Student: What is the target, and where is its site?

Tutor: It is a Sel1 repeat family protein from an unclassified Saccharibacter, possibly just one domain. The site is a mostly helical surface with adjoining loops.

Student: The target sequence is MENHFMKRSFLTLPLVIALTTSAAISQSLPPDDHQNVASLQSAADQGNSDAQLKLGIMYFNGQEVPQNEAKAAEWFQKSADQGDENAQKALKALFR

The starting binder, a nanobody numbered sequentially along its chain, is EVQLVESGGGLVQAGGSLRLSCVASGITSDLDNAAWYRQPPGNERDWVATIMDEYTLYADSVKGRFTVSRDNAKNTLYLQMNSLEPEDTATYYCWDIEERIWGQGTLVTVSS

The two are predicted to dock like this:
Amino acid sequence: MENHFMKRSFLTLPLVIALTTSAAISQSLPPDDHQNVASLQSAADQGNSDAQLKLGIMYFNGQEVPQNEAKAAEWFQKSADQGDENAQKALKALFR
Amino acid sequence: EVQLVESGGGLVQAGGSLRLSCVASGITSDLDNAAWYRQPPGNERDWVATIMDEYTLYADSVKGRFTVSRDNAKNTLYLQMNSLEPEDTATYYCWDIEERIWGQGTLVTVSS
């Protein structure tokens, strides 16, 4: 059923559309811990390596979210795939 | 009952150094997994450094300038801060991951 194989597609889109949507809506963040996760999550989903590392740290530390080493490892892996040395160290610590 | 007490903060000139301490009292458990965070005035708390057993992780903004260490015999976590910059101004907190408690914080002010 699922395409479990890595698809080797050479589809190159001939046009890169520059999205000029600067819809970065400034959110009013509360002064406690509960809302930091939302902004880190958004940046991490967009591929920001530092945000991915910090989100992994939050899951490892159990800050603002219940501690979850599996979730931490997933985010550390994404950051490490982009070359983040902290994320690489964190993975070594988790798999020791 | 477990408490964390941070100390060592103060006013320092840019380029200077400070050493923060975080003493865990009330138990003898090790500080195997612990972290330093900081909260600049009027801003959100930021991650600074984490100890994961034998590994230490540092935020990019402090890497090479800050060093985390611990002395488990004294239940103490240290943060050595060198080459301080005005943007390092913040209240610094330690966090014990296993006990899930904060200290009260210690203020660091770096003047230019």

Tutor: All structures and binding effects here are computed estimates, unconfirmed by experiment. Each candidate is compared with the baseline, the best design so far.

Student: The binder's Met52, in CDR2, nestles among the target's Phe60, Ala90, Ala93 and Leu94. Rate M52W as positive, negative or null for predicted affinity.

Tutor: Strongly negative, most likely. The model cannot place this candidate reliably. A rigid indole is probably too bulky for the hydrophobic patch that flexible methionine fits.

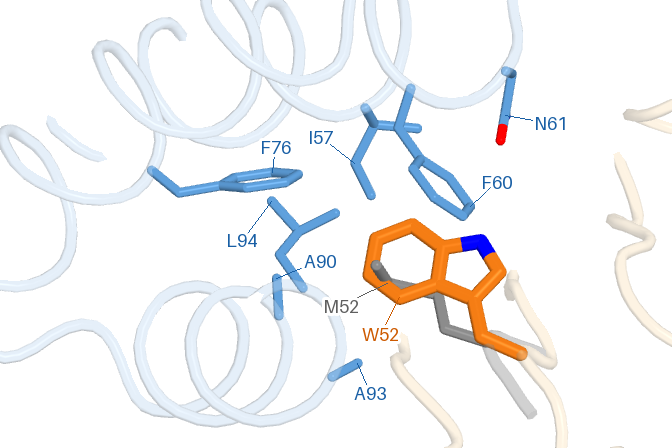
M52W near the target's Phe60, Ala90, Ala93 and Leu94, with the old side chain gray, the new one orange and target residues blue. The close-ups each come from a single predicted structure, whose polar contacts are dashed; the text follows the consensus of the predictions, so the two can differ.

Student: The binder's Asp53 has no stable contact, while Tyr55 lies against the target's Lys92 and Ala93. Does D53I+Y55F help or harm predicted binding?

Tutor: It harms it greatly, leaving no dependable binding arrangement. The pair removes a charge and a hydroxyl, and either loss might matter.

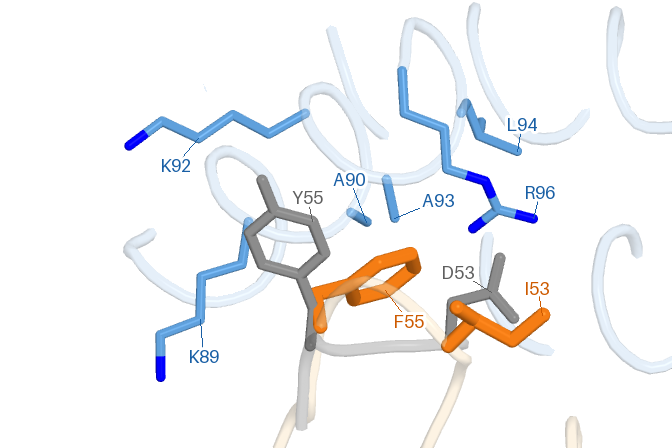
D53I+Y55F near the target's Lys92, Ala93 and Arg96.

Student: The binder's Leu57 touches the target's Asn86 and Ala90. What would you anticipate from L57Y?

Tutor: A steep predicted decline, with the binder's placement uncertain. A ring may need more room than this helix allows.

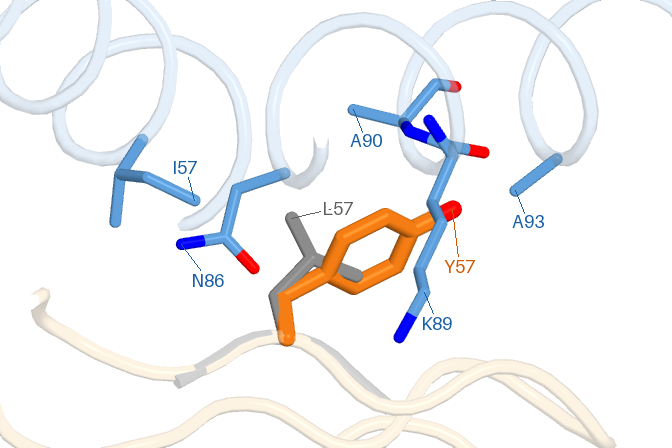
L57Y near the target's Asn86 and Ala90.

Student: Neither Asp53 nor the binder's CDR3 residue Glu98 holds a steady contact. Which way would D53E+E98H move binding?

Tutor: Upward, in the prediction, so both changes enter the baseline. Glu53 just brushes the target's Arg96, and His98 makes no lasting contact. A longer acid reaching toward arginine is plausible, but neither change can take the credit alone.

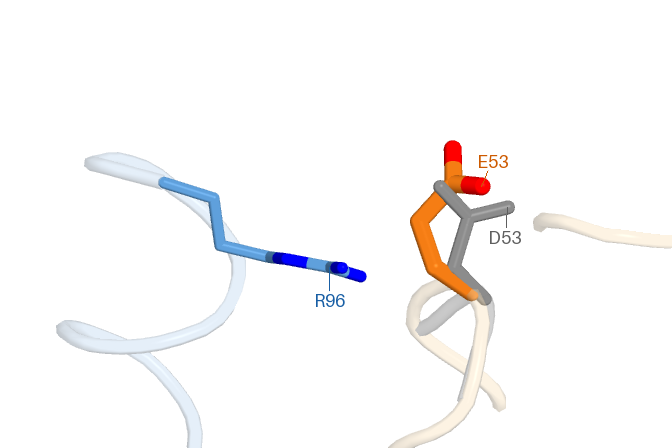
D53E beside the target's Arg96.

Student: Tyr55 now rests on the target's Lys89, Lys92 and Ala93, and Leu57 on its Asn86, Lys89 and Ala90. Is Y55Q+L57R predicted to bind more strongly?

Tutor: No, it appears far weaker, and no trustworthy complex emerges. Two packing side chains become polar, and the arginine may also be repelled by the target's lysines.

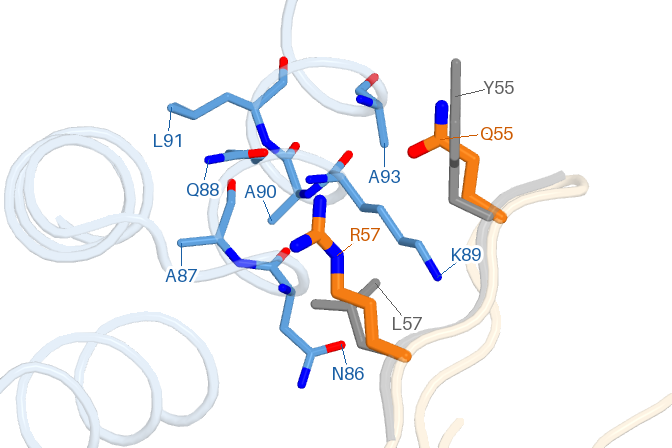
Y55Q+L57R near the target's Asn86, Lys89, Ala90 and Ala93.

Student: How would you rate Y55R alone, replacing the ring that lies along those lysines?

Tutor: Strongly negative for predicted affinity, again without a reliable placement. Tyrosine can lie flat against the lysines' hydrocarbon stems, whereas arginine probably brings unwelcome positive charge.

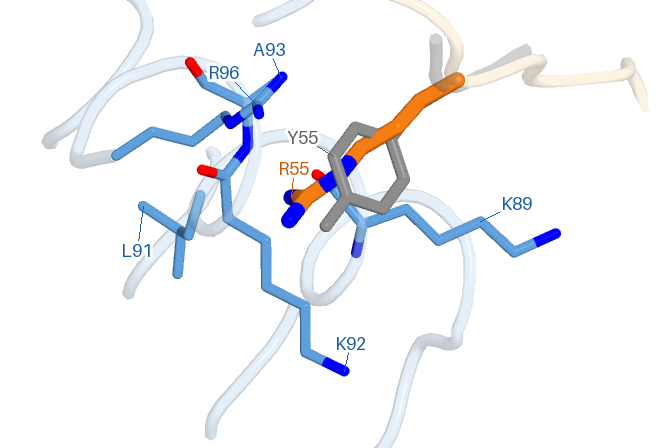
Y55R near the target's Lys89, Lys92, Ala93 and Arg96.

Student: The binder's Trp95, in CDR3, hydrogen-bonds to the backbone of the target's Asn61. Does W95Y help or harm?

Tutor: Neither, really, as modelled, so Trp95 stays. Tyrosine keeps that bond and leans on Asn61. The binder's Tyr37 gains a hydrogen bond to the target's Gln63, while its Thr50 loses one to Asn61. Either aromatic donor seems to serve.

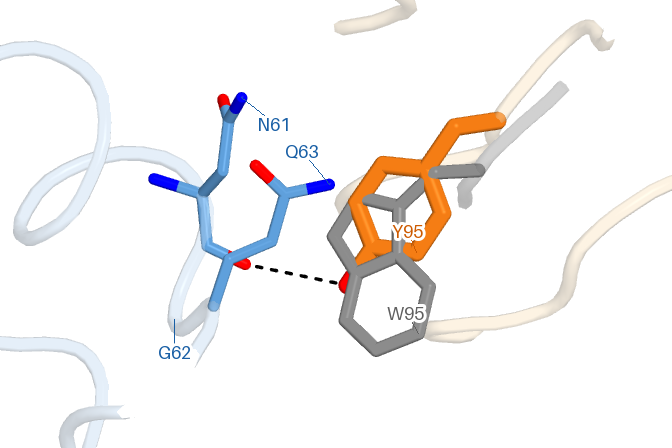
W95Y beside the target's Asn61, Gly62 and Gln63.

Student: Met52 fills its hydrophobic patch, and the binder's Ile97 touches the target's Phe60, Asn61 and Gln67. What would you expect from M52K+I97T?

Tutor: A large predicted decline, with no convincing fit. Burying lysine's charge among nonpolar residues could be costly, though this pair alone cannot assign blame.

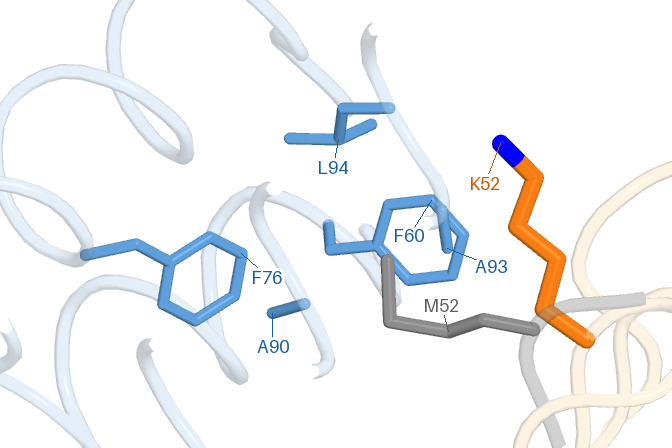
M52K among the target's Phe60, Phe76, Ala90, Ala93 and Leu94.

Student: The binder's Ile51 grazes the target's Phe60, as Glu53 does Arg96. In what direction would I51L+E53L move binding?

Tutor: Downward, by the computation. Leu51 still skims Phe60, and Leu53 only brushes the target's Ala93. Perhaps leucine gives up the attraction to Arg96 for little packing, but the change at 51 could also contribute.

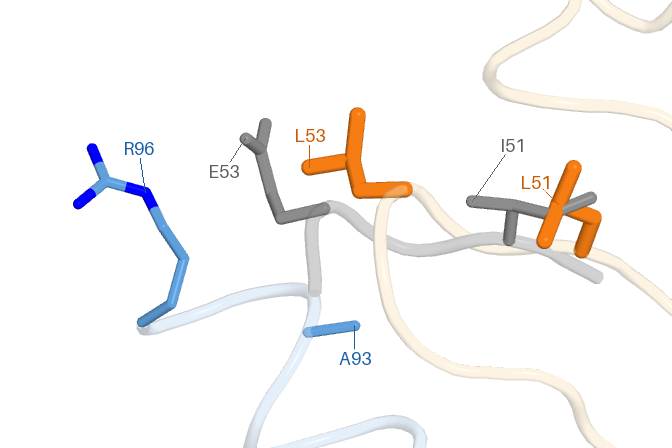
I51L+E53L near the target's Ala93 and Arg96.

Student: The binder's Thr50 touches the target's Phe60 and hydrogen-bonds to Asn61. Is T50P predicted to bind more strongly?

Tutor: No, it appears much weaker, and its position on the target is unresolved. Proline removes both the hydroxyl and the backbone NH, possibly distorting the strand leading into CDR2.

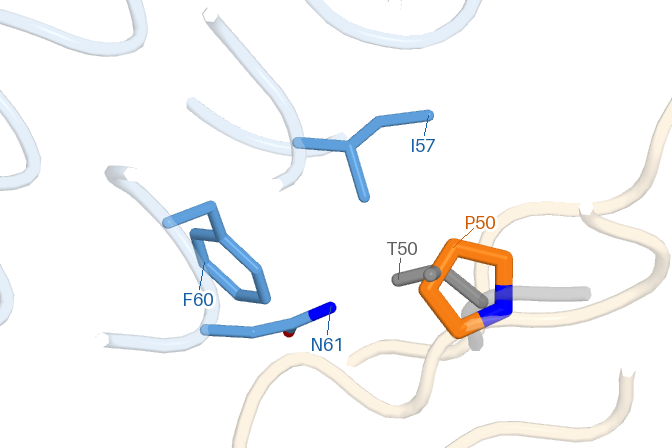
T50P near the target's Ile57, Phe60 and Asn61.

Student: Rate M52L+Y55S, which replaces the methionine against the target's Phe60 and the tyrosine along its lysines.

Tutor: Very negative for predicted binding, with no credible arrangement. Serine loses the ring's broad surface, and branched leucine may fit differently from methionine. Their effects cannot be separated.

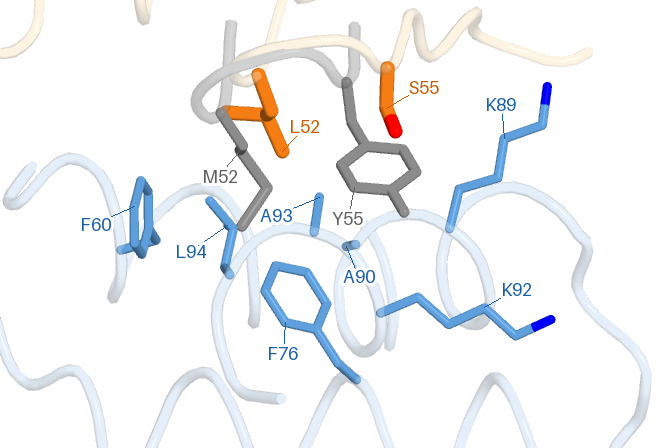
M52L+Y55S near the target's Phe60, Lys89, Lys92, Ala93 and Leu94.

Student: The binder's Glu54 forms a salt bridge with the target's Arg96, next to Tyr55 on Lys89, Lys92 and Ala93. Does E54M+Y55W help or harm?

Tutor: It harms predicted binding badly, and the model finds no clear fit. Methionine cannot form that bridge, and tryptophan may be too large for tyrosine's place.

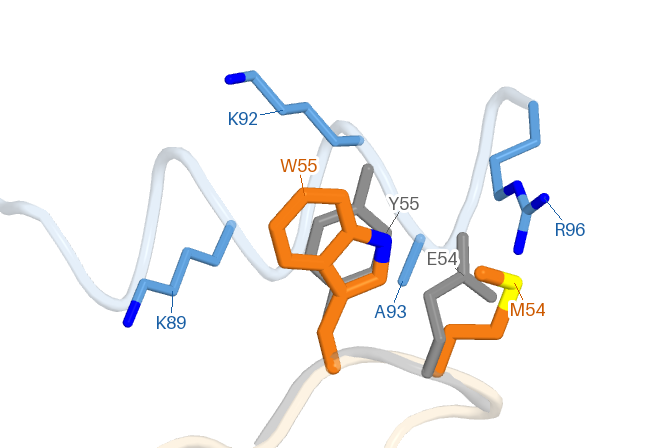
E54M+Y55W near the target's Lys89, Lys92, Ala93 and Arg96.

Student: What would you anticipate from I97T alone, where isoleucine meets the target's Phe60, Asn61 and Gln67?

Tutor: A large predicted improvement, and it joins the baseline. Thr97 still touches Phe60 and Asn61, and now hydrogen-bonds to Asn61. Threonine keeps isoleucine's branching while offering that amide a polar partner, which probably helps.

The binder also shifts. Its Asp46 forms a salt bridge with the target's Lys54, its Trp47 reaches Leu53, and its Tyr37 trades a hydrogen bond with Asn61 for one with Gln63. Thr50 lets go of Phe60 and Asn61. This result points to M52K as the problem in the earlier pair.

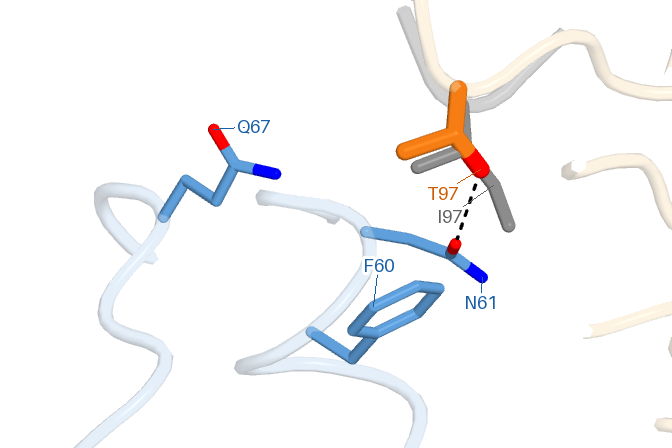
I97T beside the target's Phe60, Asn61 and Gln67.

Student: The binder's Arg100 makes only glancing contact with the target's Asn61. Which way would R100I move binding?

Tutor: Downward, as predicted. Ile100 finds no steady partner, and the binder shifts, losing Thr97's hydrogen bond to Asn61 while Trp95 gains one to that residue's backbone. Arginine may support this polar edge indirectly.

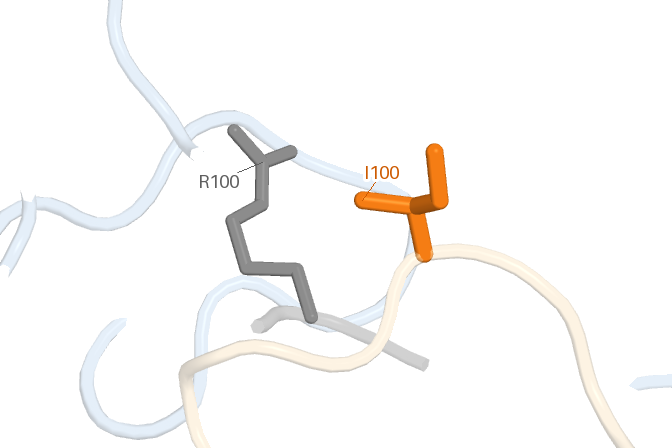
R100I, with no target residue close enough to be drawn.

Student: In this baseline, Glu53 lies against the target's Arg96 and forms a salt bridge with it. Is E53Y predicted to bind more strongly?

Tutor: Yes, it appears stronger, and it is carried forward. Tyr53 contacts both Ala93 and Arg96, though the binder's Tyr37 no longer presses against Gln63. A flat ring may lie along arginine in a way leucine or isoleucine cannot, making up for the lost charge.

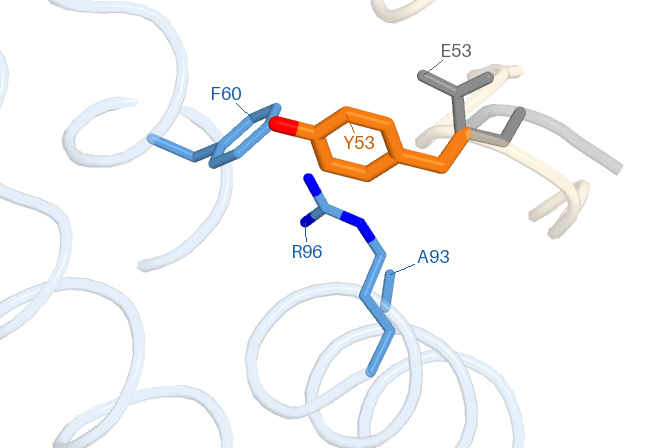
E53Y near the target's Phe60, Ala93 and Arg96.

Student: Leu57 now touches just the target's Asn86. How would you rate L57Y on this baseline?

Tutor: Strongly negative in the prediction, as before. This time Tyr57 visibly contacts the target's Ile57, Asn86 and Ala90, hydrogen-bonding to Ala90's backbone. But the binder moves: Asp46 loses Lys54, Trp47 loses Leu53, Met52 loses Leu94, and its Asp60 approaches the target's like-charged Asp50. The ring apparently gains local contacts at the expense of the wider fit.

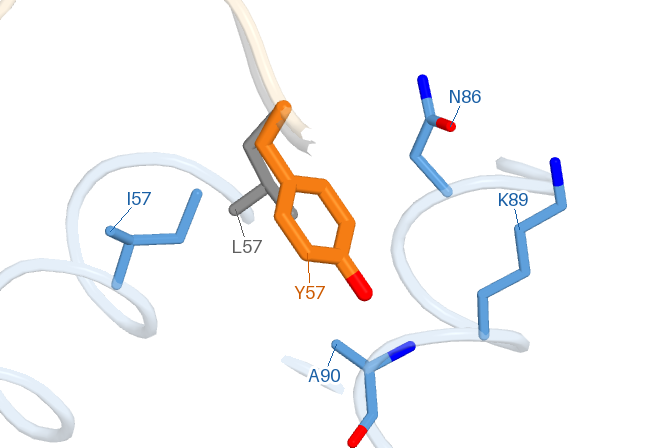
L57Y near the target's Ile57, Asn86, Lys89 and Ala90.

Student: The binder's Tyr58 uses its backbone to hydrogen-bond to the target's Asn86. Does Y58N help or harm?

Tutor: Neither, really, in the model, so Tyr58 stays. Asn58 keeps the bond, presumably because it needs no particular side chain. The binder shifts and its Lys63 forms a salt bridge with the target's Glu85, without clear benefit.

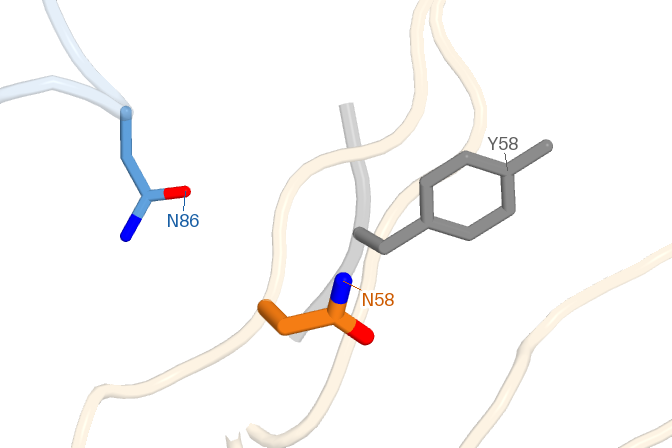
Y58N beside the target's Asn86.

Student: Which design comes out best overall?

Tutor: The one carrying D53Y+I97T+E98H relative to the start. It is predicted to bind far better, with a confidently modelled interface, although His98's own contribution is unknown.

Its sequence is EVQLVESGGGLVQAGGSLRLSCVASGITSDLDNAAWYRQPPGNERDWVATIMYEYTLYADSVKGRFTVSRDNAKNTLYLQMNSLEPEDTATYYCWDTHERIWGQGTLVTVSS

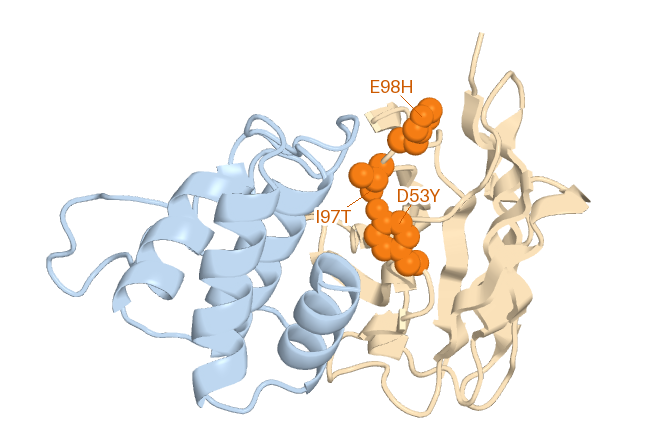
The final complex, with the target pale blue, the binder pale orange and side chains that differ from the start as orange spheres.

Student: So what does this target want from a binder?

Tutor: The predictions favor a snug CDR2 along the target's helices: flexible, nonpolar Met52 against Phe60, Ala90, Ala93 and Leu94, Tyr53 against Arg96, Tyr55 along Lys89 and Lys92, and compact Leu57 beside Asn86. The binder's positions 56 and 58 supply backbone hydrogen bonds.

In CDR3, they favor polar partners for the target's Asn61: small, hydroxyl-bearing Thr97 and an aromatic donor at 95. Arg100, which hydrogen-bonds to the target's Gln67 in the final model, is worth keeping. The framework adds Asp46 against Lys54, Trp47 against Leu53 and Ile57, and Tyr37 and Trp102 at Gln63.

They disfavor bulky rings at the binder's 52 and 57, positive charge at 52 and 55, proline at 50 and isoleucine at 100. Every candidate replacing Tyr55 fares much worse in the predictions, though only arginine is examined alone.